# Fitting a minibinder to the helices of a bAvd-like protein

The surface covered by this binder was mostly helical, with exposed aromatic and leucine side chains interspersed with charged and polar ones. It belonged to a bacterial bAvd-like domain-containing protein, and against it lay a helical minibinder of 75 residues.

Target sequence: MNHIPIFAKTYDLLLWLTPTTLKYPREHRFALALRTQQAAFEFNELIVLARKTRDKRDLLLRADARLEQVRLYLRLAHDLKLLNLRQYEYAGRLVAEIGALLGDWMQRVGAQPRGGNDEPR

Starting binder: QKTPEELAKIFVELYLANGLSLDELFRRLDEGLANAAPGPDEAEEIERYRRRMVRLLIEAMAEASPEAREEAARY

Backbone model:
Amino acid sequence: MNHIPIFAKTYDLLLWLTPTTLKYPREHRFALALRTQQAAFEFNELIVLARKTRDKRDLLLRADARLEQVRLYLRLAHDLKLLNLRQYEYAGRLVAEIGALLGDWMQRVGAQPRGGNDEPR
Amino acid sequence: QKTPEELAKIFVELYLANGLSLDELFRRLDEGLANAAPGPDEAEEIERYRRRMVRLLIEAMAEASPEAREEAARY
């Protein structure tokens, strides 16, 4: 595994997310903002632990679930106009890049929620 | 919810675990903040946040290891 990509991209996501969600209106700050932050930081904790653990499958599946929560909460934030298009597109690219890297990692260790596997590469 | 101090320690752990330079860490912070702020009417608040985070990152690095302390001393 390359020593930088997934961890560096996760760092980029956290650096963006923290100041961005702090600016949500008060009514969303202790609900949607907090939930999004929790999901993103729990994702980071799971991939850090997976790096240090021999049996990674459960940790990576749980990380995948957390990343999906981040994706959905960011979409909800955009639908509620808490994120403008530029903010949402930037976060969406980061989440997509992280997801691709996570998927490659899960494939290498045999953790399989991936549907529709037609051909090996 | 993570405090700013806790966030800085998490970010320094990422630095140490992945071999990122301190300059690279600050460049990534600046990119994230540029994409967090939609326009100039938020620039002062974002700059205050940036200065706070930089200080906390340097402090966390100074506590993390002798190598990180030497890097932090440049700042």

Nothing was measured in a lab: every structure and every outcome was a computer prediction. Each design added mutations to the best binder so far, the incumbent, and was judged against it. Mutations were always in the binder.

## Helices 1 and 2 around the target's Tyr11

The first design combined Leu14 to Glu, Leu20 to Ser and Ser65 to Asp, and my read of the prediction was a large loss in affinity. Leu14, in helix 1, had rested against the target's Phe7 and Tyr11, while the two loop residues had no steady partners. No reliable bound structure emerged, so the loss could not be traced to any one mutation.

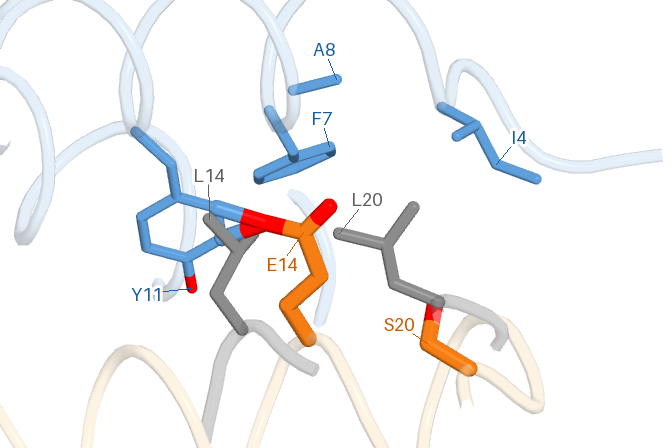
Leu14 to Glu and Leu20 to Ser, with old side chains in gray, new ones in orange, and the target's Ile4, Phe7, Ala8 and Tyr11 in blue. In every panel, a dashed line is a polar contact in that particular model; the text counts only contacts that most of the models share.

With Leu25 to Glu engineered into the binder, the target was predicted to find it a much looser partner. Leu25, in helix 2, had leaned on the target's Tyr11, and the mutant could not be placed with confidence. A carboxylate was probably a poor replacement beside that ring, especially with the target's acidic Asp12 nearby.

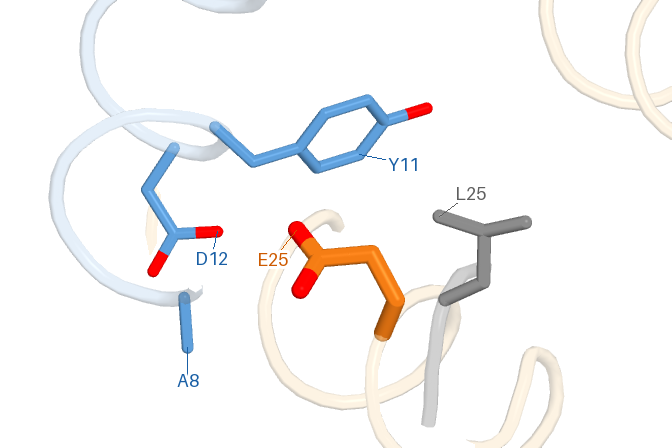
Leu25 to Glu beside the target's Ala8, Tyr11 and Asp12.

Glu13 to Trp and Glu31 to Met, placed in the incumbent, seemed inconsequential for predicted binding. The tryptophan reached from helix 1 to the target's Val48, where the glutamate had made no lasting contact. In helix 2, position 31 only grazed the target's Tyr90 with either side chain. The extra hydrophobic contact brought no net benefit, and neither mutation was kept.

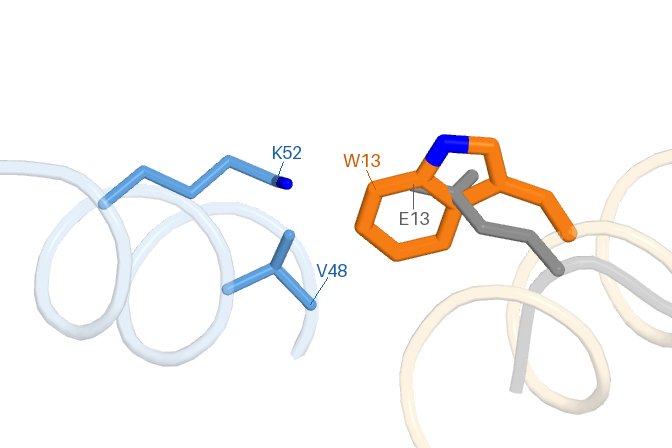
Glu13 to Trp near the target's Val48 and Lys52.

Together, Phe11 to Tyr, Leu14 to Ala and Leu25 to Val seemed to diminish computed affinity. All three original residues had touched the target's Tyr11, and the binder's Phe11 also met the target's Leu14 and Leu15. Adding a hydroxyl while shortening two side chains may have spoiled this nonpolar cluster, though there was no dependable complex to inspect.

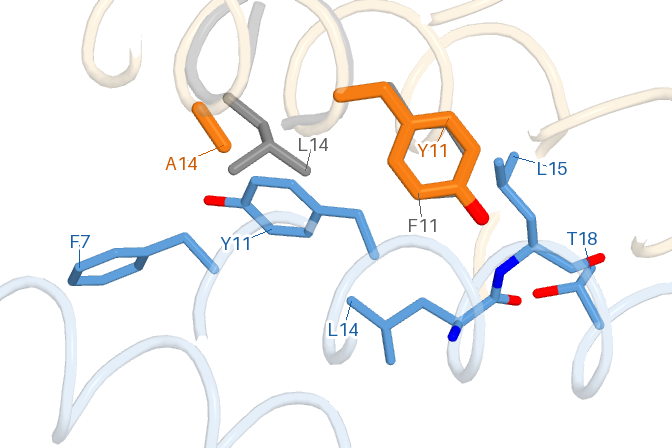
Phe11 to Tyr and Leu14 to Ala among the target's Phe7, Tyr11, Leu14, Leu15 and Thr18.

My read on Leu14 to Asp with Asn18 to Met was a predicted gain in affinity. Position 14 gave up its packing on the target's Phe7 and Tyr11 and only brushed Asn44 and Val48. Further along helix 1, Asn18 had skimmed the target's Ile4, Phe7 and Arg51, whereas methionine settled onto Phe7. A flexible nonpolar chain plausibly suited that ring, although neither mutation was tested alone. This design became the incumbent.

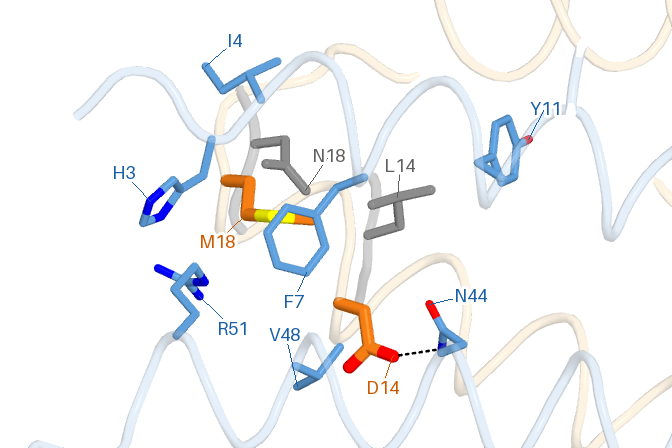
Asn18 to Met and Leu14 to Asp, with target residues including Phe7, Tyr11, Asn44 and Val48.

## Along helix 2, between the target's Tyr90 and Asp12

Once Ala34 to Glu and Asn35 to Met were built in, the binder was expected to be a looser partner. Position 34 had no stable contact before or after. Methionine at 35 kept both the backbone hydrogen bond to the target's Trp16 and the packing on its Tyr90, so the contacts did not explain the decline.

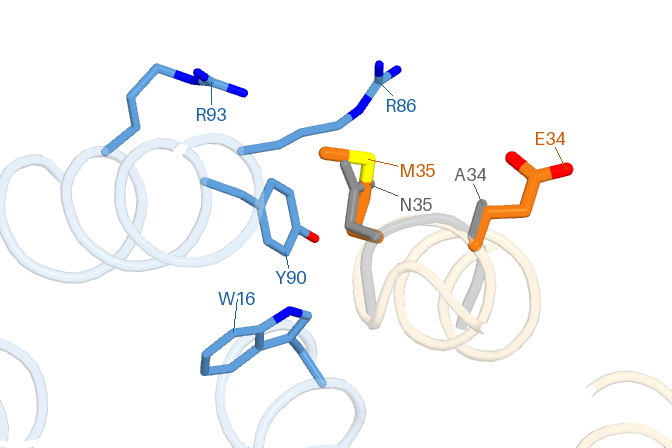
Asn35 to Met and Ala34 to Glu near the target's Trp16, Arg86, Tyr90 and Arg93.

In the incumbent, Phe11 to Val paired with Asn35 to Met appeared unfavorable to modelled binding. Valine still touched the target's Tyr11 but fell short of its Leu14 and Leu15. Met35 preserved the asparagine's contacts and added the target's Arg86. Elsewhere, the binder's Ala36 gained a backbone hydrogen bond to target Lys23, and its Arg28 stopped packing against target Asp12. Losing the phenyl ring's reach was a plausible cause, but the pairing left that unproven.

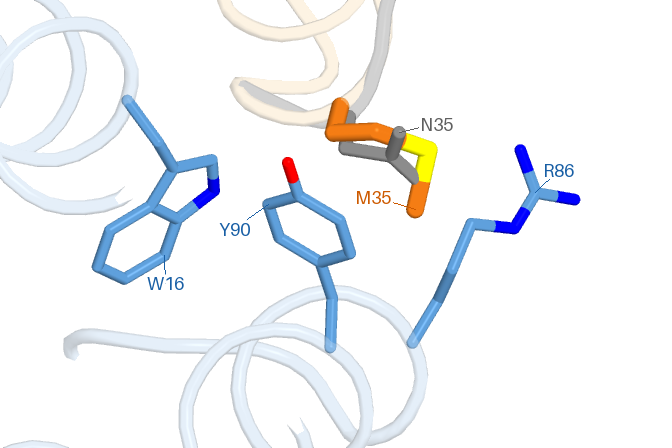
Asn35 to Met with the target's Trp16, Arg86 and Tyr90.

The combination of Leu25 to Gly, Glu31 to Asp and Tyr49 to Leu seemed to cut predicted affinity sharply. No trustworthy binding arrangement was found. Glycine removed the side chain that had met the target's Tyr11, and it also tends to destabilize helices. Tyr49, in helix 3, had lain against the target's Pro19, while Glu31 had scarcely reached its Tyr90. More than one of these changes could have contributed.

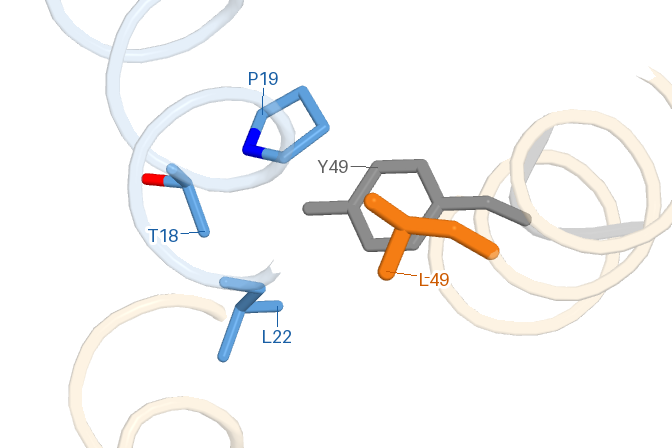
Tyr49 to Leu beside the target's Thr18, Pro19 and Leu22.

For Arg28 to Glu alone, I read the prediction as a large loss in affinity. The arginine had packed against the target's Tyr11 and Asp12 and formed a salt bridge with the latter. After the charge reversal, the binder had no convincing placement. The likely reason was that an attraction had become a repulsion between two acids.

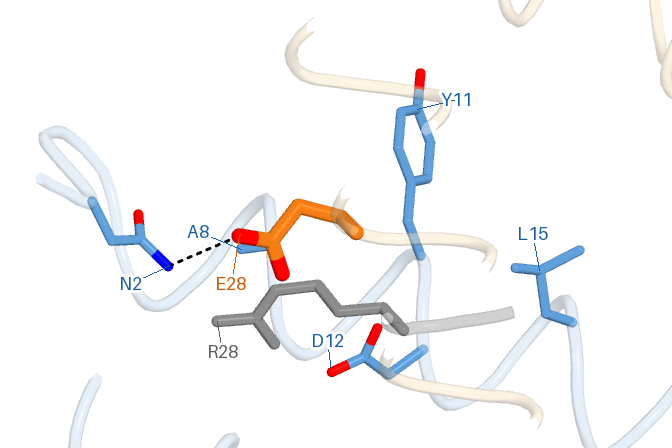
Arg28 to Glu among the target's Asn2, Ala8, Tyr11, Asp12 and Leu15.

With Tyr15 to Ala, Glu31 to Lys and Asn35 to Met installed, the target was predicted to find the binder a much tighter partner. Tyr15, in helix 1, had packed on the target's Phe7 and Tyr11 and hydrogen bonded to their backbone, whereas alanine hardly reached Tyr11. Lys31 lay against the target's Tyr90, which the glutamate had only grazed, and Met35 retained the asparagine's contacts.

The rest of helix 1 engaged more closely: Ile10 met target Phe41, Met18 met target Ala8, and Phe11 gained a backbone hydrogen bond to target Tyr11. In helix 2, Arg28 and Leu29 lost their packing on target Asp12 and Leu15, respectively. Removing the bulky tyrosine may have let helix 1 settle, but the credit belonged to the set, and all three mutations were carried forward.

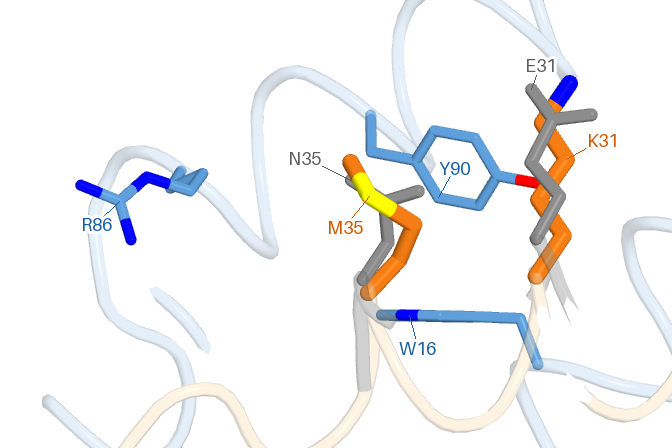
Asn35 to Met and Glu31 to Lys by the target's Trp16, Arg86 and Tyr90.

## The N-terminus, helix 2 and the loop beyond it

Gln1 to Met, Met35 to Pro and Ala37 to Val, placed in the new incumbent, seemed strongly unfavorable to predicted binding. Gln1 had touched the target's Leu34, Met35 had engaged its Trp16 and Tyr90, and Ala37 had lightly contacted its Lys23. The mutant's position on the target was too uncertain to interpret. Proline was a natural suspect, since it lacks an amide hydrogen and could distort the end of helix 2, but it was not tested separately.

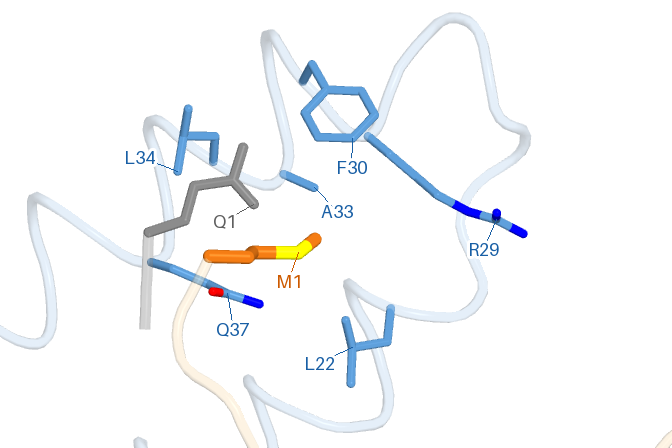
Gln1 to Met near target residues including Leu22, Phe30, Leu34 and Gln37.

Pro38 to Gly seemed to enhance computed affinity. In the loop after helix 2, proline had made only glancing contact with the target's Asn84 and Gln87. Glycine formed a backbone hydrogen bond to Asn84, and the binder's Ala34 gained one to target Arg86, although Lys31 no longer packed on target Tyr90. A more flexible loop probably let the backbone line up with these polar partners. The glycine joined the incumbent.

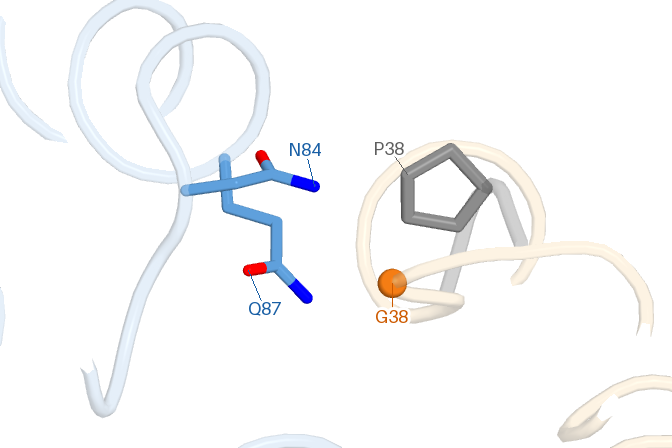
Pro38 to Gly near the target's Asn84 and Gln87, with the old binder laid onto the new pose.

My read on Gln1 to Trp with Arg28 to Met was a steep drop in predicted affinity. Where glutamine had met only the target's Leu34, tryptophan also spread across Leu22, Arg29, Ala33 and Gln37. Met28 stayed against the target's Tyr11 but could not form the salt bridge to Asp12. Taken with the earlier charge reversal, this suggested that the positive charge mattered more than added packing at the terminus.

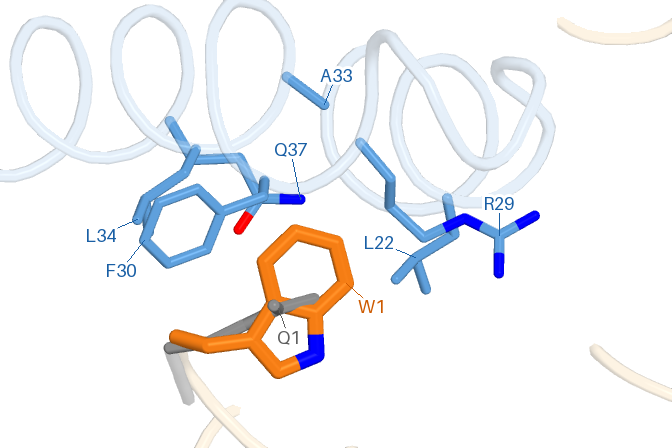
Gln1 to Trp among the target's Leu22, Arg29, Phe30, Ala33, Leu34 and Gln37.

Given Gln1 to Leu and Met35 to Phe, the binder was expected to be an essentially unchanged partner. Leucine kept the contact with target Leu34 and added Arg29 and Gln37. Phenylalanine did what methionine had done, packing against the target's Arg86 and Tyr90 while its backbone bonded to Trp16. Meanwhile, the binder's Met18 and Ala36 lost touch with target Ala8 and Thr20, respectively. The incumbent stayed.

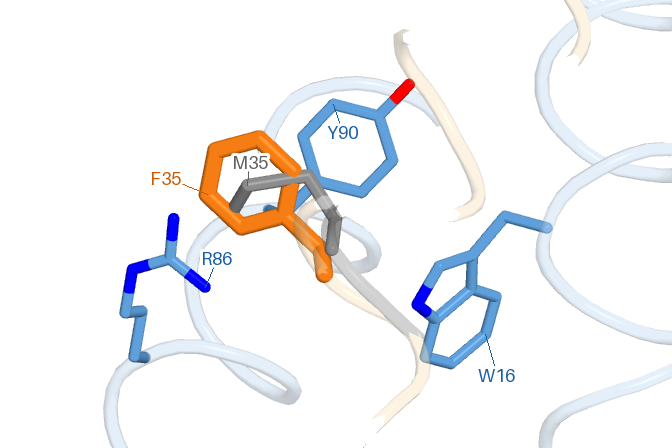
Met35 to Phe beside the target's Trp16, Arg86 and Tyr90.

## From the N-terminus back to the target's Tyr11

Gln1 to Met and Asp14 to Glu appeared to matter little for modelled binding. Methionine extended the terminal contact from target Leu34 to Leu22 and Gln37. In this incumbent, Asp14 lay against the target's Tyr11 and hydrogen bonded to Asn44, and glutamate did the same. Either acid evidently fitted here, a caution against blaming Glu14 alone for the first design's loss. Neither mutation was retained.

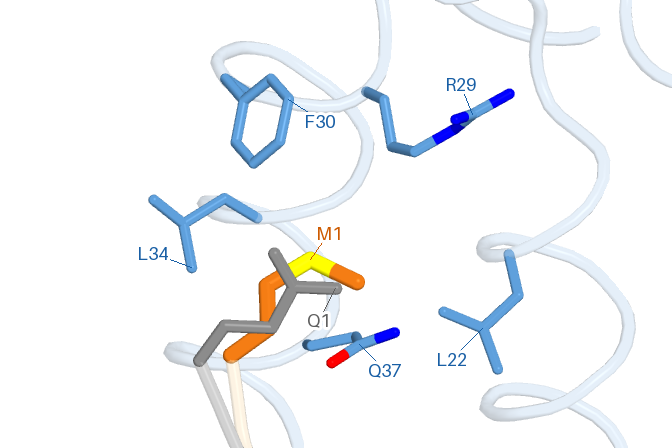
Gln1 to Met with the target's Leu22, Arg29, Phe30, Leu34 and Gln37.

Leu25 to Tyr seemed to diminish predicted affinity greatly. Tyrosine maintained the contact with the target's Tyr11 and even added Leu15, so lost packing did not account for the result. The larger, more polar side chain may have fitted poorly in a space that suited leucine.

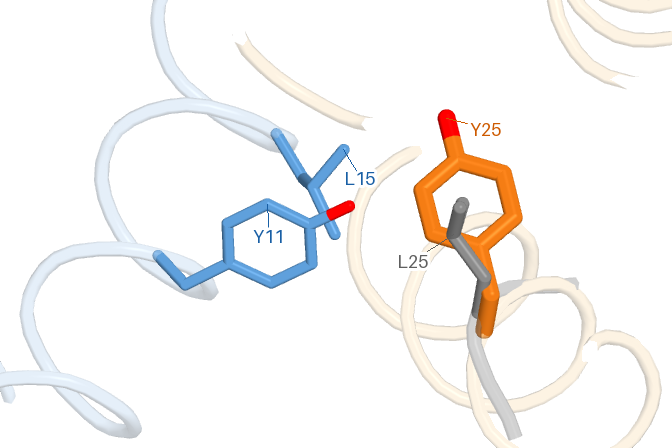
Leu25 to Tyr against the target's Tyr11 and Leu15.

## The interface as a whole

The best design of the series was the one that introduced Pro38 to Gly. It also carried Leu14 to Asp, Tyr15 to Ala, Asn18 to Met, Glu31 to Lys and Asn35 to Met. Its interface was confidently modelled, and its predicted binding was far better than that of the start.

Final binder: QKTPEELAKIFVEDALAMGLSLDELFRRLDKGLAMAAGGPDEAEEIERYRRRMVRLLIEAMAEASPEAREEAARY

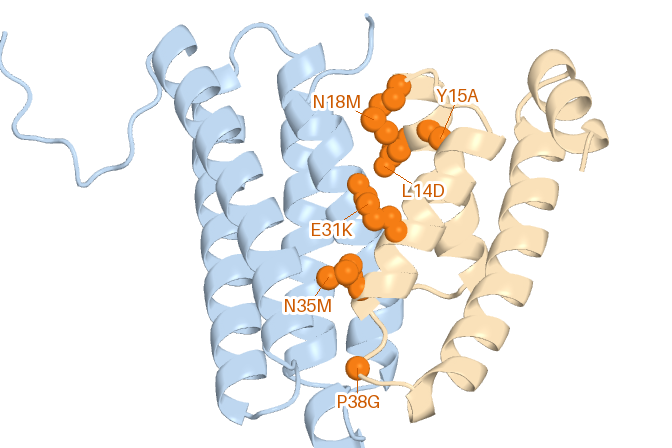
The whole final complex, with the target in pale blue, the binder in pale orange and side chains that differ from the start as orange spheres.

The predictions favored a binder that surrounded the target's Tyr11 with well-fitted side chains: phenylalanine at 11, methionine at 18, leucines at 20 and 25, and arginine at 28, which also paired with the target's Asp12. Single mutations gave the clearest support to Leu25 and Arg28. Position 14 accepted either acid facing the target's Asn44, while a small residue at 15 and lysine at 31 were favored only as part of a group.

Further along, the favored binder set methionine or phenylalanine at 35 against the target's Arg86 and Tyr90, with glycine at 38 and backbone hydrogen bonds along that stretch. Helix 3 supplied an acid, Glu42, for the target's Lys23 and an aromatic ring, Tyr49, for its Pro19 and Leu22.

The predictions argued against an acid or a bulky ring at 25 and against giving up the positive charge at 28. Less directly, they disfavored smaller residues at 11 or 25 and proline at 35. Larger hydrophobic contacts at positions 1 and 13 came with no predicted gain, so fit and charge around the target's Tyr11 appeared to count for more than covering extra surface.